Engineer: Which surface of the target does the binder cover? The target is a bacterial four-helix bundle protein, and the binder is a nanobody.

Target sequence: MNLMANYKNLIAWQKAHKLALLIYKLTESFPRHEQFALTTQLRRAVLSIPTNIVEGYNRKSKKEFVHFIDIALGSVAEVEYLLEFSVDLGYINEADIKESKMLIVEVGKLLWSIQKSQLQP

Starting nanobody: QVQLVESGGGLVQAGGSLRLSCAASGRTSGIYLMGWFRQAPGKEREFVAVVGRILGFTDYAHSVKGRFTISRDNAKNTVYLQMNSLKPEDTAVYYCAVLAIGEDGTVEVYWGQGTQVTVSS

Backbone model:
């Protein structure tokens, strides 16, 4: 049994992992006074996405998976907001977040697809 | 744990409109998805529409896209289905469904008792 390899096959996890790496890189340029504020907040939110996918994937039932997917969707929303807020503050520009915004949309749609599948008869 | 009460069904002429409502009561804090299914006489229950809690994601059966609109009011724990340009083939019992976490931590689908929609030509 290879539990660690199984979640890495999930496209939602792959995209969420890539998004987390991009956000960690983007926030390296944030002002030092944000180190324990916006930088930490954004990094915590984005890392929550793949970690909740992993946690839910390891649960014994598909319906428990949906609970963690809902948490991950909340974190997708938070990342989207905090990125746009970071642009509004002038820490990064729209060009800098283009790839991250595409991944946010992709991850959100993939998580939605997993979640809605549990309502189907 | 979650009780669902549908309303708004009835008899309508083809081309007309109806608005279905479904109010959730009881343990509503853990509702993730709200949606509508329908069952015509002699047919299997089929998916109509679903709306997520976060980010406003929706999905529709192909047969109703462009004619039906789902929405939800999270403060009232109520989901709506606006049905426009109704056709005789839309005649069915419409069931409200929610995906929610119960007190025991399990995620379950809860169903309403259904409301009849009859579209006459």
């Amino acid at each position: 049994m290879n539990l660690m390899a199984n979640y890495k096959n999930l496209i939602a996890w792959q995209k969420a992992h890539k998004l987390a790496l991009l956000i960690y890189k983007l926030t390296e340029s944030f002002p030092r006074h944000e180190q324990f504020a916006l930088t930490t907040q954004l990094r915590r939110a984005v890392l929550s996405i793949p970690t909740n996918i992993v946690e839910g994937y390891n649960r014994k039932s598909k319906k428990e998976f949906v609970h963690f997917i809902d948490i991950a969707l909340g974190s997708v929303a938070e990342v989207e907001y905090l990125l746009e807020f970071s642009v509004d503050l002038g820490y990064i520009n729209e060009a800098d977040i283009k790839e991250s915004k595409m991944l946010i949309v992709e991850v959100g749609k993939l998580l939605w697809s997993i979640q809605k599948s549990q309502l189907q008869p | 744990q979650v009780q669902l009460v549908e309303s708004g069904g009835g008899l309508v002429q083809a081309g007309g409109s109806l608005r279905l409502s479904c109010a959730a009561s009881g343990r509503t804090s853990g509702i993730y998805l709200m949606g509508w299914f329908r069952q015509a006489p002699g047919k299997e229950r089929e998916f109509v529409a679903v709306v997520g809690r976060i980010l406003g994601f929706t999905d529709y059966a192909h047969s109703v896209k462009g004619r039906f609109t789902i929405s939800r009011d999270n403060a009232k724990n109520t989901v709506y289905l606006q049905m426009n340009s109704l056709k005789p083939e839309d005649t069915a019992v419409y069931y409200c469904a929610v995906l929610a976490i119960g007190e025991d931590g399990t995620v379950e689908v809860y169903w309403g008792q259904g409301t009849q929609v009859t579209v006459s030509s």

Analyst: It covers a face formed by neighbouring helices, roughly K63 to A77 on one and G108 to Q118 on the other, plus the tail out to P121. Numbering is sequential along each chain, with no antibody scheme. All structures and binding changes here are computed predictions, not measurements.

Engineer: The first step makes Y32→F, R53→S and I54→L in the binder. What do the old residues touch?

Analyst: Y32 in CDR1 rests on target V66, H67 and D70, hydrogen-bonding to H67. In CDR2, R53 forms a salt bridge with D70, and I54 covers L73 and G74. The result is a large predicted loss, with no reliable placement of the binder. Removing the hydroxyl and the charge could both hurt, but the mutations cannot be judged separately.

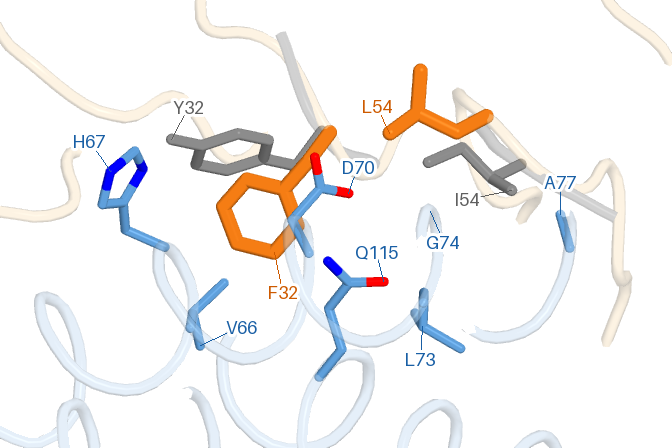
Y32→F and I54→L laid onto the earlier pose near H67, D70 and L73, with old side chains gray, new ones orange and target residues blue. Each close-up shows one of several predicted models, with close polar atoms joined by dashes; the discussion ignores those that don't recur across predictions.

Engineer: What about I101→D, E103→D and T106→D in CDR3?

Analyst: I101 only grazes target H67, and the other two make no lasting contact. This variant comes out ahead in the prediction and becomes the parent, the design that further mutations build on. D101 lies against K63, D106 brushes K62 and K63, and D103 stays free. Binder V107 also picks up K62 and V66, and V50 reaches K116. Added negative charge probably suits the lysine pair.

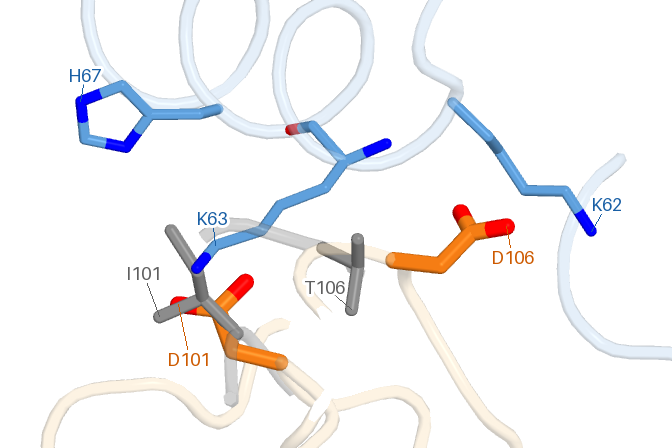
I101→D and T106→D with target K62, K63 and H67.

Engineer: Next come F57→Y, V98→F and D101→Y.

Analyst: F57 in CDR2 lies across target G108, K109 and W112. V98 skims L119, and D101 meets K63. The prediction shows a large loss and leaves the binding position uncertain. Extra bulk or the missing charge might be responsible.

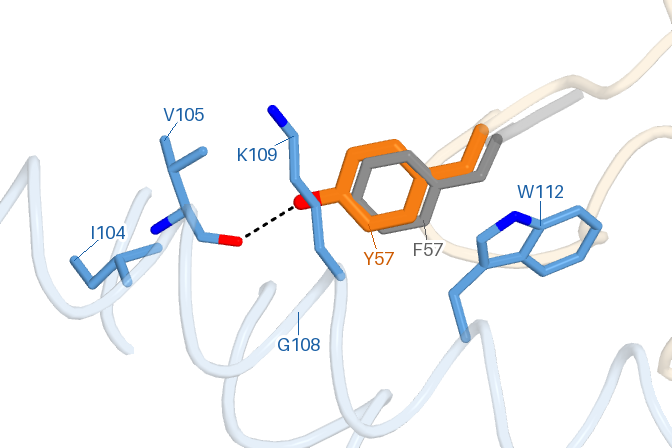
F57→Y with target G108, K109 and W112.

Engineer: And G52→M, I54→F and T58→V, all in CDR2?

Analyst: G52 and T58 sit at the edge of target W112, while I54 covers L73 and G74. This combination falls far behind in the prediction, without a dependable pose. Methionine and phenylalanine may crowd a loop that runs close to the helices.

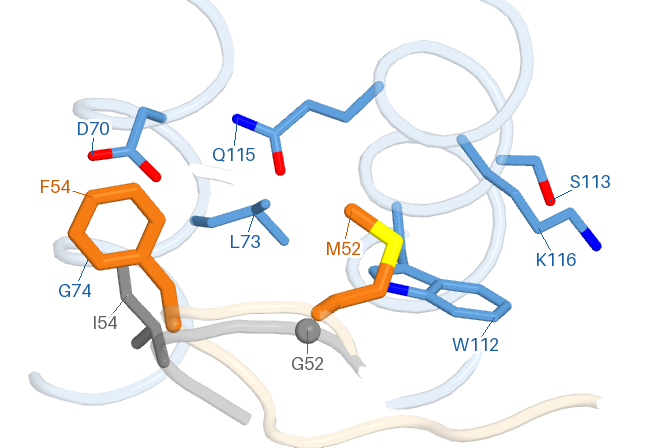
I54→F and G52→M laid onto the earlier pose near target L73, G74 and W112.

Engineer: How do D59→Q, G105→T and V109→T fare?

Analyst: Binder D59 touches target W112 and pairs with K116. G105 makes a backbone hydrogen bond to S61, and V109 leans on L119. The predicted loss is large, and the complex is again unresolved. Giving up a salt bridge and making a hydrophobic contact more polar are both plausible costs.

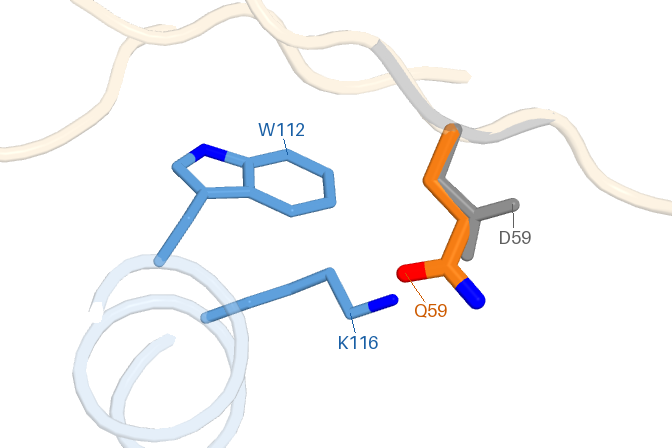
D59→Q laid onto the earlier pose beside target W112 and K116.

Engineer: What happens with L99→W and D101→Q?

Analyst: These CDR3 residues contact target Q118 and K63, respectively. The pair comes out far behind in the prediction. The binder shifts, with W99 against W112 and L119, and Q101 just reaching G74. Binder F37 loses P121, V50 loses K116, and I54 loses L73. The large ring may find its new contacts at the expense of the overall fit, though the lost charge could matter too.

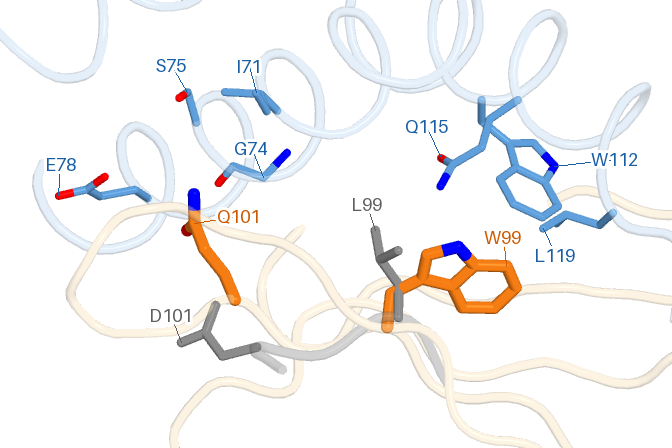
L99→W and D101→Q near target G74, W112 and L119, with the old binder laid onto the new pose.

Engineer: Take G105→D alone.

Analyst: The glycine holds target S61 through a backbone hydrogen bond. Aspartate brings a predicted gain, and this becomes the parent. D105 keeps that bond, settles against S61 and adds a backbone-to-backbone hydrogen bond with K63, although binder V107 lets go of K63. The loop seems to seat better, perhaps helped by another acid near the lysines.

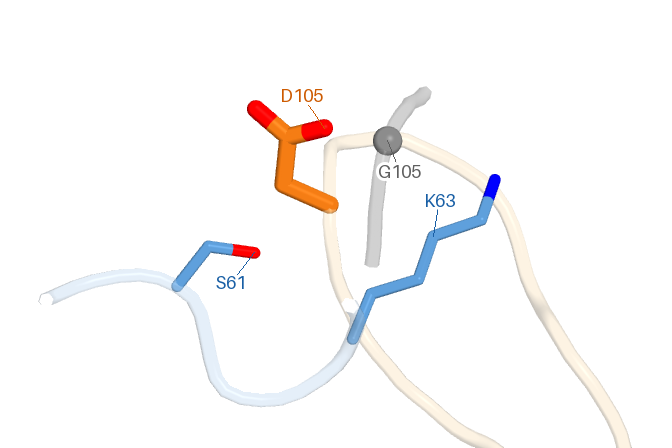
G105→D with target S61 and K63.

Engineer: What does V107→Y do?

Analyst: The valine in CDR3 rests on target K62 and V66. Replacing it gives a large predicted loss. Y107 keeps V66 and hydrogen-bonds to Q118, and binder L33 gains L119. However, position 107 loses K62, and D105 loses its backbone bond with K63. The ring probably displaces the loop, so a new hydrogen bond need not mean a better interface.

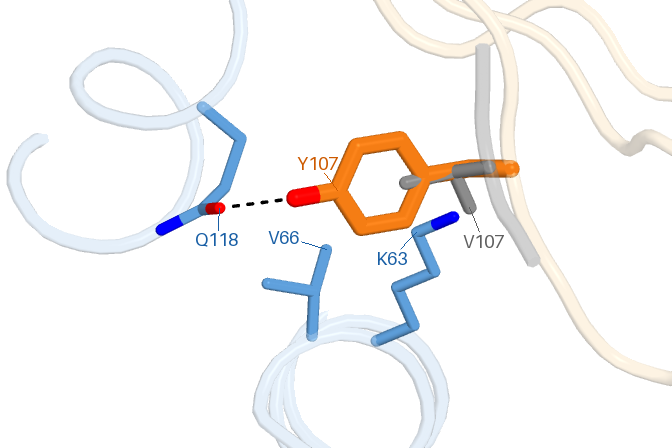
V107→Y near target K63, V66 and Q118, with the old binder laid onto the new pose.

Engineer: And D59→E?

Analyst: D59 touches target W112 and forms a salt bridge with K116. Glutamate comes out behind in the prediction. It keeps the bridge and lies along K116, but leaves W112. With charge unchanged, the shorter side chain appears to fit better.

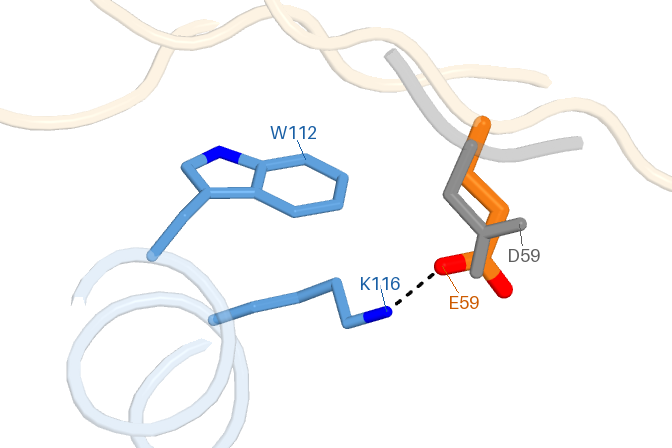
D59→E with target W112 and K116.

Engineer: Now G30→S with L55→M.

Analyst: G30 in CDR1 has no stable contact, while L55 in CDR2 sits on target V76 and A77. Together they yield a predicted gain and make the new parent. S30 stays clear of the target, M55 covers the same residues, and D105 loses its hydrogen bond to S61. The contacts don't explain the gain. Flexible methionine might fit better, or serine might steady its loop.

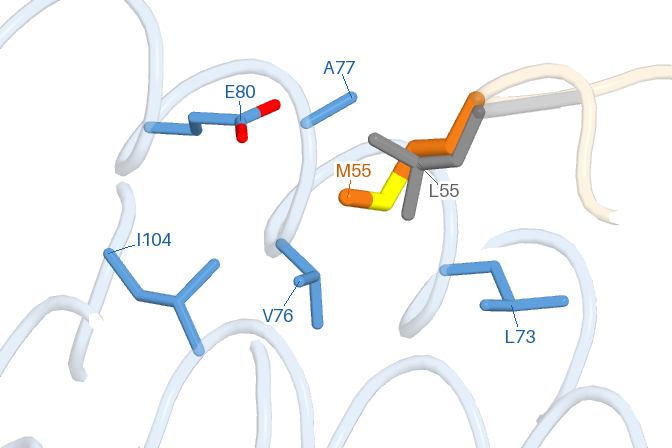
L55→M with target L73, V76, A77 and E80.

Engineer: How about Y32→G, L99→I and D106→N?

Analyst: In this parent, Y32 rests on target V66 and D70, L99 meets Q118, and D106 has a salt bridge with K62. The prediction puts the variant far behind. G32 has no steady contact, and N106 only brushes the lysines. I99 keeps Q118, and both it and binder L33 reach L119. But L33 loses K116, D59 loses W112, and D105 loses a backbone bond with K62. Removing the ring and the salt bridge likely outweighs the additions.

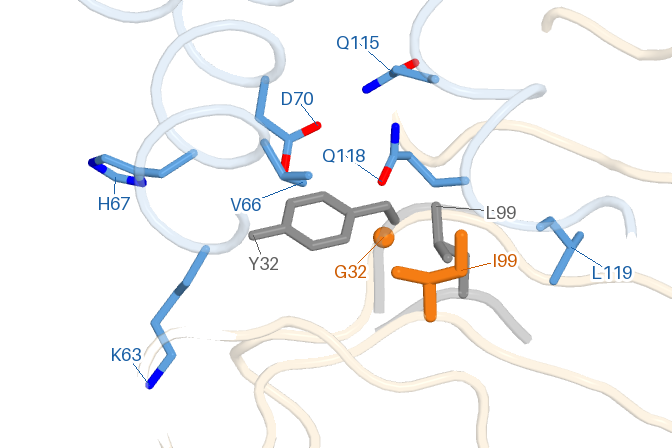
L99→I and Y32→G with target V66, D70, Q118 and L119.

Engineer: What follows from D104→N?

Analyst: D104 in CDR3 makes a backbone hydrogen bond to target K63. Predicted binding is essentially unchanged, and the parent stays. N104 has no persistent contact, which suggests that neither this bond nor this particular charge matters much.

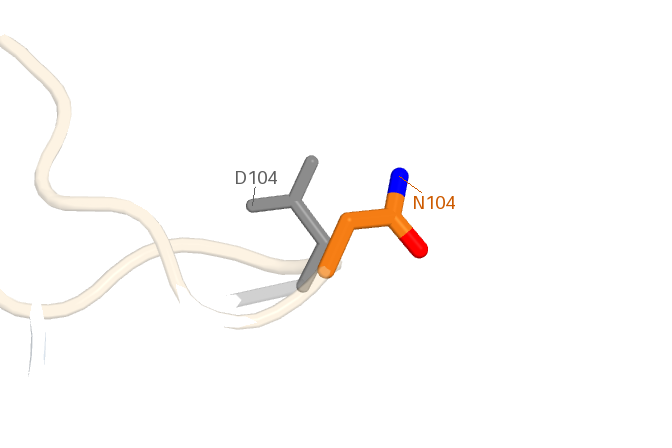
D104→N, with no target residue close enough to be drawn.

Engineer: And F57→E with D104→A?

Analyst: F57 spans target G108, K109 and W112, and D104 has that bond to K63. A large predicted loss follows. A104 keeps the bond, but E57 holds only W112. Binder L33 also loses K116, and D59 loses W112. Since position 104 tolerates losing its charge, the missing ring is the likelier cause. Glutamate covers the flat patch over G108 poorly, even with a lysine nearby.

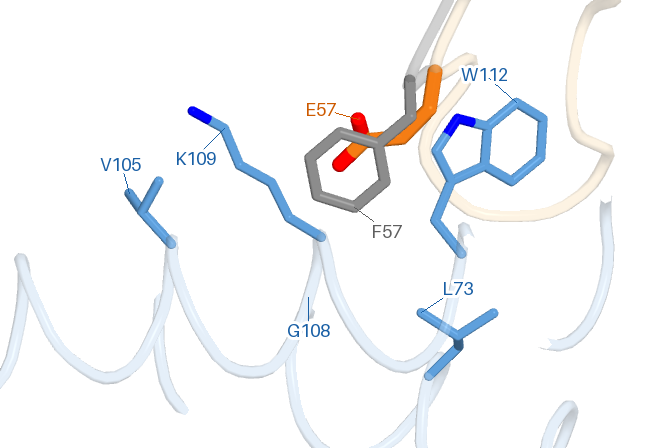
F57→E with target G108, K109 and W112.

Engineer: Consider Y32→W, R53→K and F57→Y.

Analyst: Y32 contacts target V66 and D70, R53 pairs with D70, and F57 covers G108, K109 and W112. This set lands far behind in the prediction. W32 and K53 preserve their contacts, but Y57 loses K109. Elsewhere, binder L33 loses K116, M55 loses V76, and D59 loses W112. Similar chemistry in different shapes may disturb the fit across both helices, though no single mutation can be blamed.

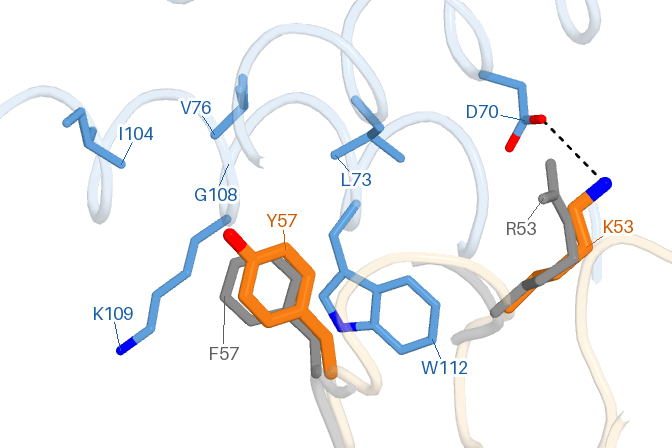
F57→Y and R53→K with target D70, G108, K109 and W112.

Engineer: What about D101→I?

Analyst: D101 lies against target K63. Restoring the original isoleucine gives a predicted loss. I101 makes no lasting contact. Binder V107 regains K63, but G102 and D104 lose their backbone bonds to it, and D105 no longer rests on S61. This isolates a contribution from D101, which probably helps hold the loop around K63.

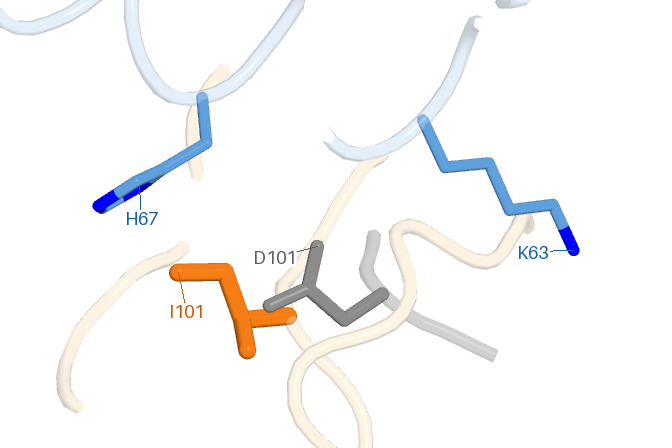
D101→I with target K63 and H67.

Engineer: Which design is best overall?

Analyst: The current parent, carrying G30→S, L55→M, I101→D, E103→D, G105→D and T106→D. It is far ahead of the start in the prediction, and its modelled interface is confident.

Final nanobody: QVQLVESGGGLVQAGGSLRLSCAASGRTSSIYLMGWFRQAPGKEREFVAVVGRIMGFTDYAHSVKGRFTISRDNAKNTVYLQMNSLKPEDTAVYYCAVLADGDDDDVEVYWGQGTQVTVSS

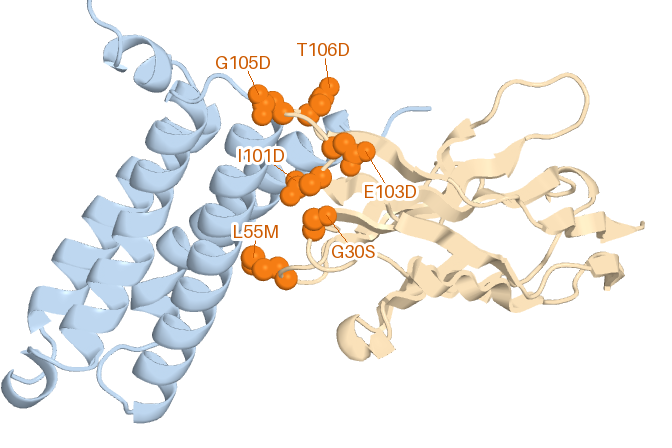
The final complex, with the target pale blue, the binder pale orange and side chains that differ from the start as orange spheres.

Engineer: So what does this target want from a binder?

Analyst: The predictions favor an acidic CDR3 against target S61, K62 and K63. Aspartates at binder 101 and 105 have direct support. D106 supplies a salt bridge, though it never changes alone, and 104 tolerates asparagine. Position 107 favors compact valine over tyrosine, and 59 favors aspartate over glutamate beside target W112 and K116.

Across the helices, the favored design keeps binder Y32 on V66 and D70, R53 paired with D70, I54 and M55 on the L73 to A77 stretch, and F57 over G108 and W112. That evidence comes from combined mutations, so it is less specific. Hydrophobic binder residues L33, F37, V50, L99, V109 and W111 cover the region from target W112 to P121.

The predictions argue against adding bulky rings at close contacts, removing the rings at 32 and 57, or giving up salt bridges, even when new contacts appear in exchange.